# Swapping nanobody side chains against a DUF4250 protein

The target is a DUF4250 domain-containing protein from Verrucomicrobiota: MKLSNFQSMDPHLLVGLVNTALRNDFEDLEDLVATHDLDKESLEQKLSDAGYAYVASINQFRSAGTSSD

The starting nanobody binder, numbered sequentially: QVQLVESGGGLVQAGGSLRLSCAASGLTSDNYIMAWFRRAPGKEREFVAAIPWSSGTTYYADSVKGRFTISRDHAKNTVSLQMNSLRPEDTAVYYCAALDYYYDSYGNQLIPDFYWGQGTRVTVSA

Here is the predicted structure of the unmutated complex.
């Protein structure tokens, strides 16, 4: 699965693709971003803007919940 | 069970148009994101277009913006991809996808379920 054009994707679709890859193919986020030649901070920022944060203990992005402010 | 069936693929000359359709069945909520992906020979599967079922906000890969249009029909439970100004590099098997992302009763996201169609082949000749 090509991920290098992730900025054009729906962020909820993107988190689904990334979590599937982390679950099946990669030991951590660093491995995923290195293999796909991605900017980790840009990827995390896009997903954070949609309410997702990386949780290293489970190697997955999770919904952080939404609150005002 | 969610099932996705693509149709509309075929052979077309460069500059031509095709319209792909994806019939979805088994959708039980509004939490789906419908999408098109493609795989060219020797390449990885890549994102083409997406439309969340409820909001209708469209997303496109940069390589197809302005040429492809994704749309949905709630009454028929279909998503379509209108492909105009086709180029030989658009040659691929096109896959309909549905991402069912849902949350438990406490608001925690569960592992999202991806559903994939079998694909429909598009060949664009020079």
């Amino acid at each position: 699965m090509k991920l290098s054009n992730f900025q054009s994707m729906d962020p909820h679709l993107l988190v689904g693709l990334v979590n599937t890859a982390l679950r099946n193919d990669f030991e951590d986020l660093e491995d995923l971003v290195a293999t796909h030649d991605l900017d980790k901070e840009s990827l995390e920022q896009k997903l954070s803007d949609a309410g997702y944060a990386y949780v290293a203990s489970i190697n997955q992005f999770r919904s952080a919940g939404t609150s005002s402010d | 069970q969610v099932q996705l069936v693509e149709s509309g693929g075929g052979l077309v000359q460069a500059g031509g148009s095709l319209r792909l359709s994806c019939a979805a069945s088994g959708l039980t909520s509004d939490n789906y994101i419908m999408a098109w992906f493609r795989r060219a020979p020797g390449k990885e599967r890549e994102f083409v277009a997406a439309i969340p079922w409820s909001s209708g906000t469209t997303y496109y890969a940069d390589s197809v913006k302005g040429r492809f249009t994704i749309s949905r029909d709630h009454a028929k439970n279909t998503v379509s991809l209108q492909m105009n100004s086709l180029r030989p590099e658009d040659t691929a098997v096109y896959y309909c996808a549905a991402l069912d992302y849902y949350y438990d009763s406490y608001g925690n996201q569960l592992i999202p379920d991806f559903y994939w169609g079998q694909g429909t082949r598009v060949t664009v000749s020079a």

Every structure and binding outcome here is a computed prediction, not a measurement.

## Trial 1: Pro52Arg + Tyr103Lys

Binder Pro52, in the CDR2 loop, grazes target Asp10, while Tyr103 in CDR3 hydrogen-bonds to target Tyr52. What if both become positively charged?

Prediction: Binding is reduced, so the starting design remains the parent. Arg52 forms a salt bridge with Asp10, but Lys103 finds no steady partner and some packing disappears elsewhere. Those losses may outweigh the bridge.

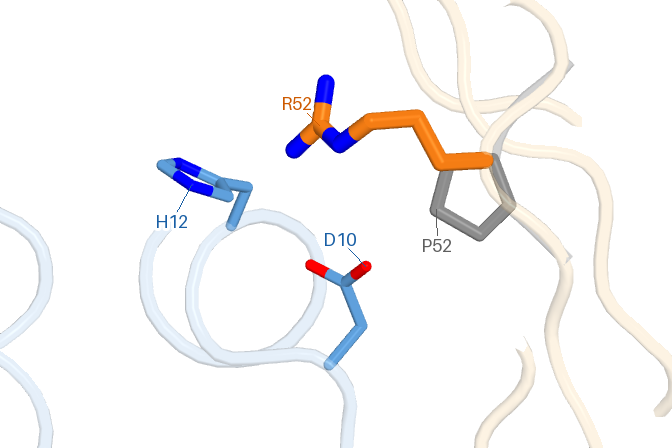
Pro52Arg near target Asp10 and His12, with the old side chain gray, the new one orange and target residues blue. The close-ups each come from a single predicted structure, whose polar contacts are dashed; the text follows the consensus of the predictions, so the two can differ.

## Trial 2: Pro52Leu + Leu99Ile

Binder Pro52 skims target Asp10, and Leu99 in CDR3 rests against target Leu13 and Gly16. How do different hydrophobic shapes fare?

Prediction: This is a poorer predicted binder. Leu52 still only brushes Asp10, and Ile99 loses Gly16. Binder Tyr59 and Tyr101 gain hydrogen bonds, however, so the contacts offer no clear explanation.

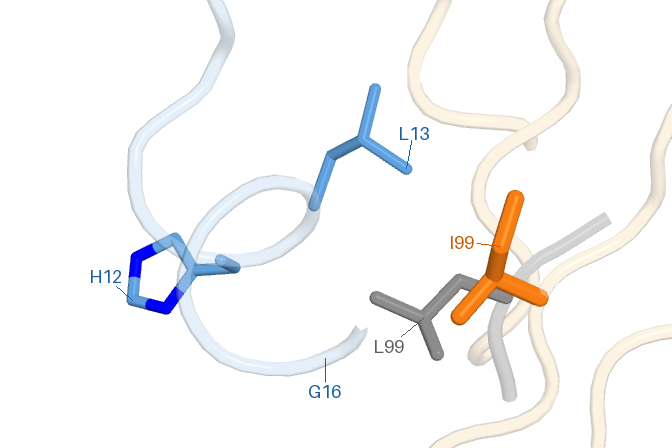
Leu99Ile beside target His12, Leu13 and Gly16.

## Trial 3: Tyr101Glu + Phe114Tyr

In CDR3, Tyr101 leans on target His12, and Phe114 covers Leu13, Gly16 and Leu17 on a target helix. What does added polarity do?

Prediction: The pair is predicted to destabilize the complex greatly. No reliable binding pose emerges. Burying a hydroxyl against leucines could be costly, as could trading a ring for a charge.

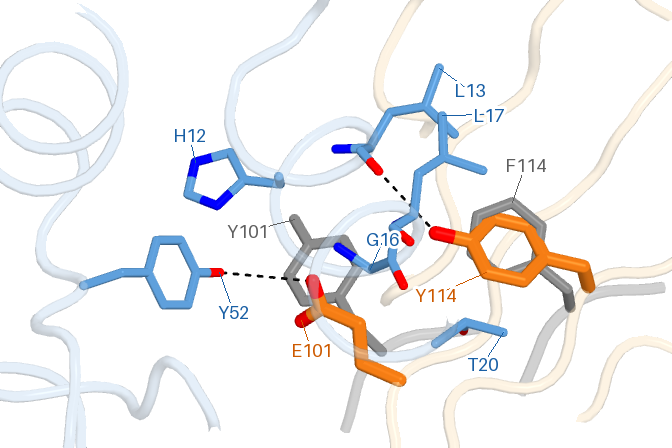
Tyr101Glu + Phe114Tyr with target His12, Leu13, Gly16 and Leu17.

## Trial 4: Trp53Leu + Pro112Ala

Trp53 in CDR2 has no lasting target contact, and Pro112 in CDR3 just reaches target Gly16. What happens when both shrink?

Prediction: Binding is improved, and this design becomes the parent. Leu53 stays unengaged, Ala112 grazes target Arg23, and binder Leu99 loses Gly16. These contacts don't explain the gain, though removing proline may let the loop relax.

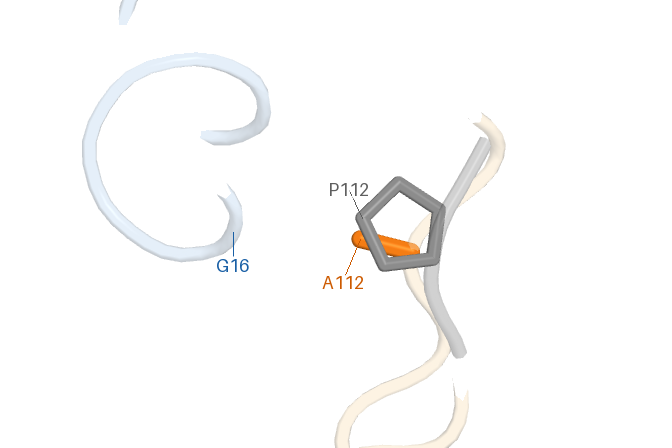
Pro112Ala near target Gly16.

## Trial 5: Tyr103His + Phe114Val

In this parent, binder Tyr103 has no steady partner, while Phe114 still covers target Leu13, Gly16 and Leu17. How do histidine and valine compare?

Prediction: The variant is expected to be a much weaker binder. His103 remains unengaged, and Val114 only brushes Leu17. Valine is probably too small to span the patch.

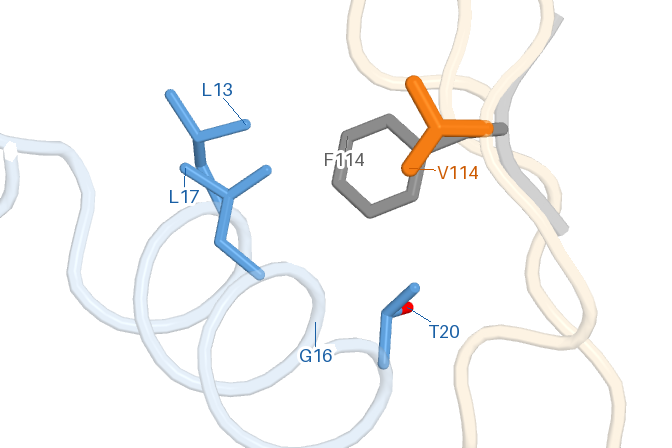
Phe114Val facing target Leu13, Gly16, Leu17 and Thr20.

## Trial 6: Pro52Arg + Gln109Lys

Binder Pro52 lightly touches target Asp10, and Gln109 in CDR3 now lacks a consistent contact. What do positive charges do here?

Prediction: The swaps are predicted to stabilize the complex, and both carry forward. Arg52 lies against Asp10 and forms a salt bridge, while Lys109 makes a backbone hydrogen bond to target Ser63. Both plausibly contribute. Arg52 also appears in trial 1, so its companion swap or the changed parent seems to matter.

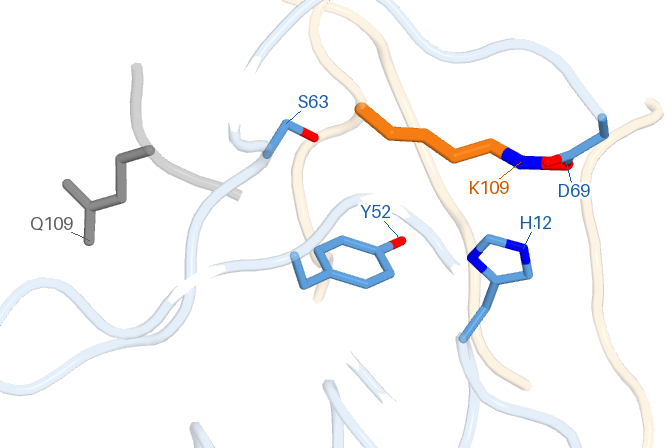
Gln109Lys near target His12, Tyr52, Ser63 and Asp69, with the old binder overlaid on the new pose.

## Trial 7: Met34Ile + Leu110Pro

Neither Met34 in CDR1 nor Leu110 in CDR3 steadily touches the target. Does replacing them matter?

Prediction: Binding is essentially unchanged, and the parent stays. Pro110 gains a backbone hydrogen bond to target Arg62, while binder Ile111 loses target Val15, perhaps an even trade.

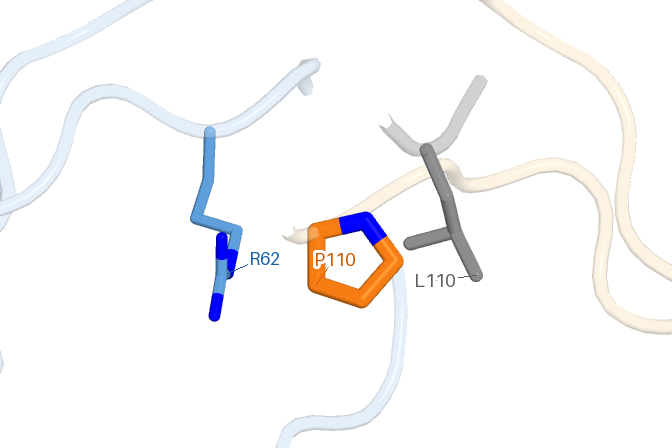
Leu110Pro beside target Arg62.

## Trial 8: Leu99Gly + Lys109Gln

Binder Leu99 touches target Leu13, and Lys109 has its backbone bond to target Ser63. What if one loses its side chain and the other reverts to glutamine?

Prediction: This is a far poorer predicted binder, with no dependable pose. Glycine's flexibility or the lost charge might unsettle CDR3, but this trial cannot separate them.

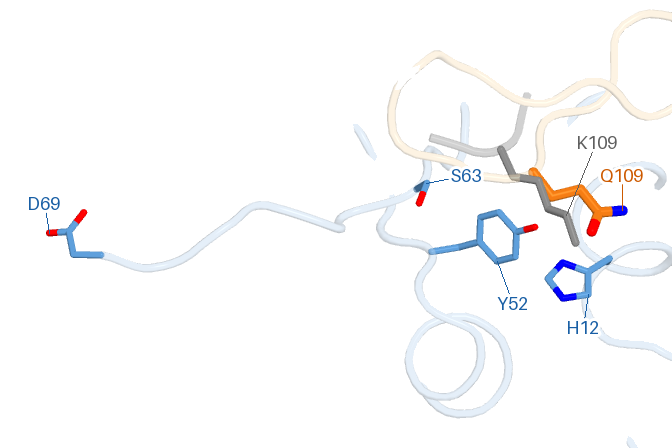
Lys109Gln with target His12, Tyr52, Ser63 and Asp69.

## Trial 9: Leu99Gly + Tyr102Asp

Binder Leu99 rests on target Leu13, while Tyr102 in CDR3 has no steady partner. How does glycine fare alongside aspartate?

Prediction: This design is expected to be a stronger binder and becomes the parent. Neither new residue holds a target contact. Instead, binder Tyr106 settles against target Ile58 and Gln60, and Asn108 against target Arg62, while binder Ala35, Tyr101 and Ile111 each lose a helix contact.

CDR3 seems to rearrange toward the target's strand. That casts suspicion on Lys109Gln in trial 8, although Asp102 could be compensating for glycine here.

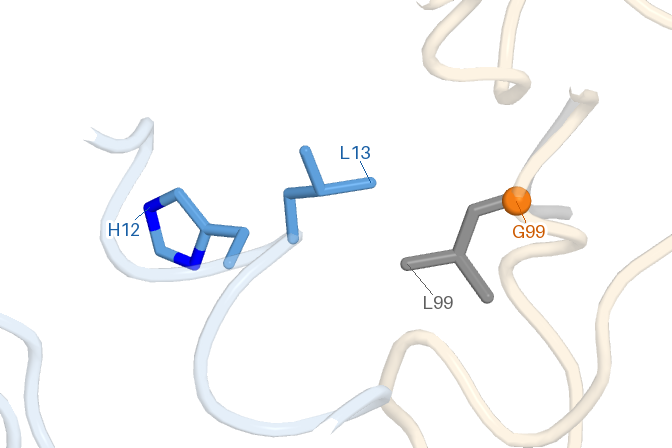
Leu99Gly near target His12 and Leu13.

## Trial 10: Tyr59Phe + Ile111Val

Tyr59 in CDR2 lies across target Met9, Asp10 and Pro11, and Ile111 in CDR3 meets target His12 and Gly16. What comes of trimming a hydroxyl and a carbon?

Prediction: Binding is sharply reduced. Phe59 keeps the same partners, but Val111 disengages, and binder Tyr106 and Asn108 lose their packing. Ile111 may brace the loop, though the missing hydroxyl could also matter.

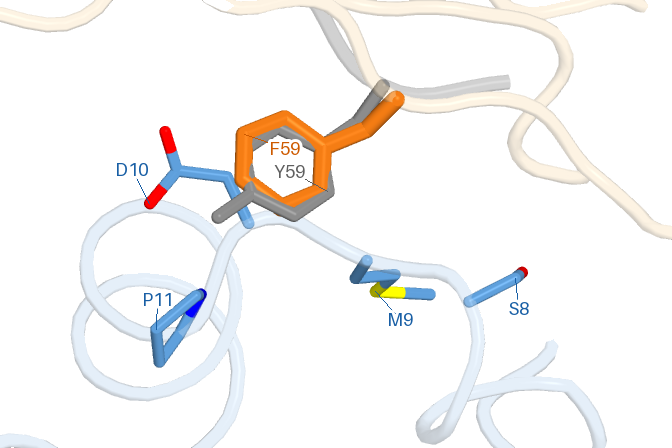
Tyr59Phe against target Ser8, Met9, Asp10 and Pro11.

## Trial 11: Tyr59His + Phe114Leu

Binder Tyr59 spans target Met9 through Pro11, and Phe114 covers target Leu13, Gly16 and Leu17. What do smaller replacements do?

Prediction: A much weaker binder is expected. His59 loses Pro11, Leu114 loses Gly16, and binder Tyr106 leaves target Ile58 and Gln60. New packing by binder Phe47 and Tyr101 apparently cannot replace that coverage.

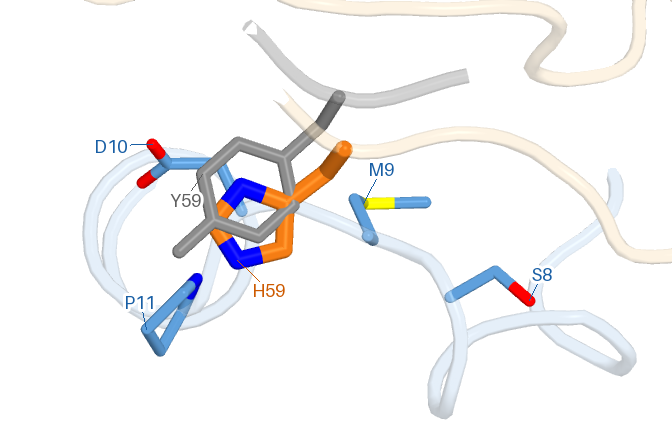
Tyr59His beside target Ser8, Met9, Asp10 and Pro11.

## Trial 12: Ile33Val + Phe114Ile

Ile33 in CDR1 touches target His12 and Leu13, adjoining binder Phe114's helix patch. How do valine and isoleucine suit this surface?

Prediction: They are predicted to destabilize the complex substantially. Val33 shifts to target Asp10, and Ile114 retains only target Gly16. Both positions lose target Leu13, which probably leaves the hydrophobic patch poorly covered.

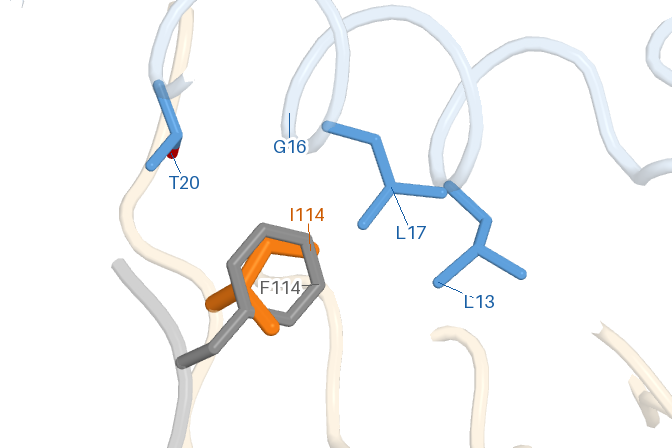
Phe114Ile facing target Leu13, Gly16, Leu17 and Thr20.

## Trial 13: Arg52Val + Ala112Ser

Binder Arg52 forms the salt bridge with target Asp10, and Ala112 grazes target Arg23. What if the first turns hydrophobic and the second polar?

Prediction: Binding is greatly reduced, and no trustworthy pose emerges. Valine cannot form a salt bridge, a likely cost, though serine may contribute too.

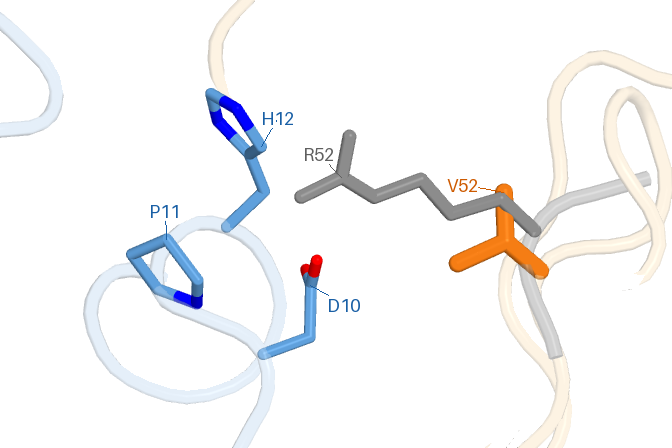
Arg52Val near target Asp10, Pro11 and His12.

## Trial 14: Gly56Asp + Tyr106Ser

Gly56 in CDR2 lacks a steady contact, while Tyr106 in CDR3 rests on target Ile58 and Gln60. How do small polar side chains perform?

Prediction: The result is a far poorer predicted binder. Neither new residue engages, and binder Asn108 loses its packing against target Arg62. New hydrogen bonds to target Ser63 and Arg23 seem insufficient to offset the lost packing.

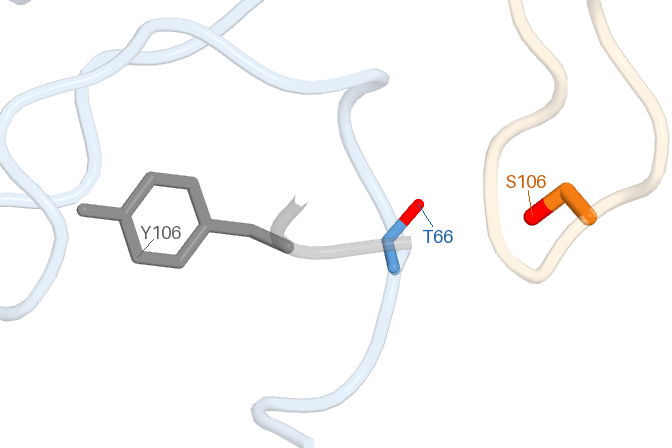
Tyr106Ser near target Thr66, with the old binder overlaid on the new pose.

## Trial 15: Arg52Val + Tyr106Ser

Binder Arg52 pairs with target Asp10, and Tyr106 meets target Ile58 and Gln60. What happens when these swaps are combined?

Prediction: This variant is expected to bind much more weakly. Val52 only brushes Asp10, Ser106 skims target Thr66, and binder Asn108 moves its packing from target Arg62 to Ser63. Losing both charge pairing and aromatic packing is the likely cause.

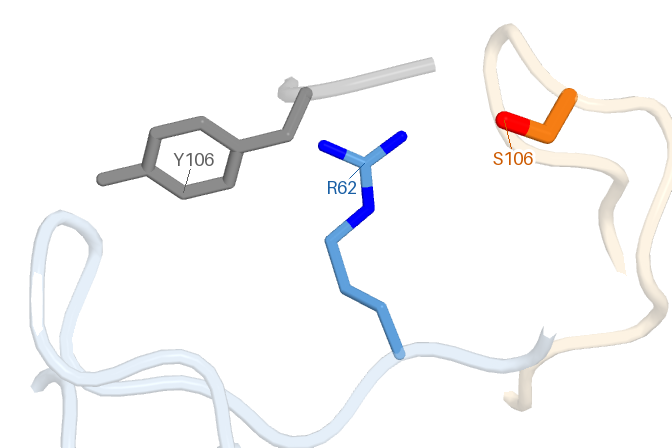
Tyr106Ser near target Arg62, with the old binder superimposed on the new pose.

## Trial 16: Leu110Trp + Phe114Trp

Binder Leu110 now leans on target Tyr52, and Phe114 covers target Leu13, Gly16 and Leu17. What does tryptophan's extra bulk do?

Prediction: The pair is predicted to destabilize the complex severely, leaving no convincing pose. Crowding at either site is plausible.

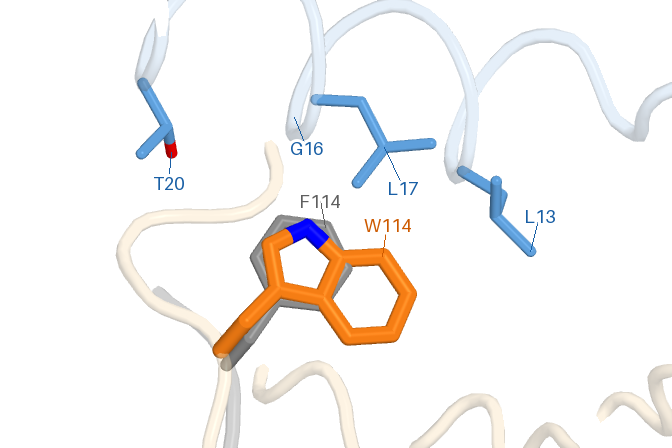
Phe114Trp facing target Leu13, Gly16, Leu17 and Thr20.

## The resulting design

The best design comes from trial 9 and is a far better predicted binder than the start. It carries Pro52Arg + Trp53Leu + Leu99Gly + Tyr102Asp + Gln109Lys + Pro112Ala.

Its sequence: QVQLVESGGGLVQAGGSLRLSCAASGLTSDNYIMAWFRRAPGKEREFVAAIRLSSGTTYYADSVKGRFTISRDHAKNTVSLQMNSLRPEDTAVYYCAAGDYDYDSYGNKLIADFYWGQGTRVTVSA

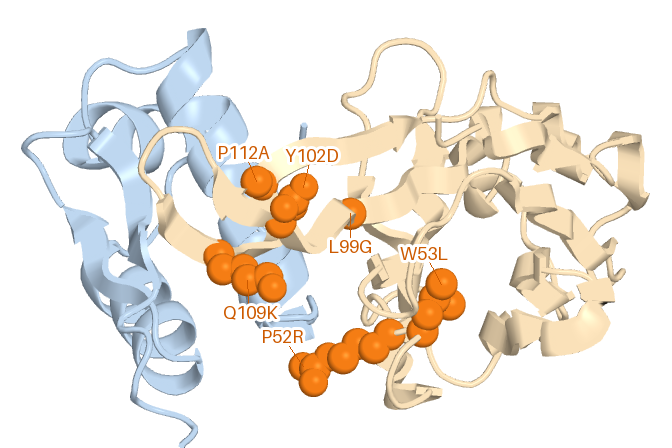
The final complex, with the target pale blue, the binder pale orange and changed side chains as orange spheres.

## What this target wants

The predictions favor hydrophobic cover for the target helix: phenylalanine at binder position 114 over target Leu13, Gly16 and Leu17, supported by isoleucines at 33 and 111. They also favor binder Arg52 opposite target Asp10, Tyr59 across target Met9 through Pro11, and a CDR3 that brings Tyr106, Asn108 and Leu110 to target Ile58, Gln60, Arg62 and Tyr52.

The framework contacts go untested. Binder Phe37, Phe47 and Trp116 meet target methionines and leucines, while Glu44, Arg45 and Glu46 hold target Met1 and Lys2.

Because swaps come in pairs, individual effects remain inferences. Still, the predictions argue against removing the charge at binder position 52, shrinking Tyr106, or trimming Ile33, Tyr59 or Ile111. Above all, they favor keeping Phe114: every replacement tried, whether smaller, larger or more polar, accompanies a large drop in predicted binding.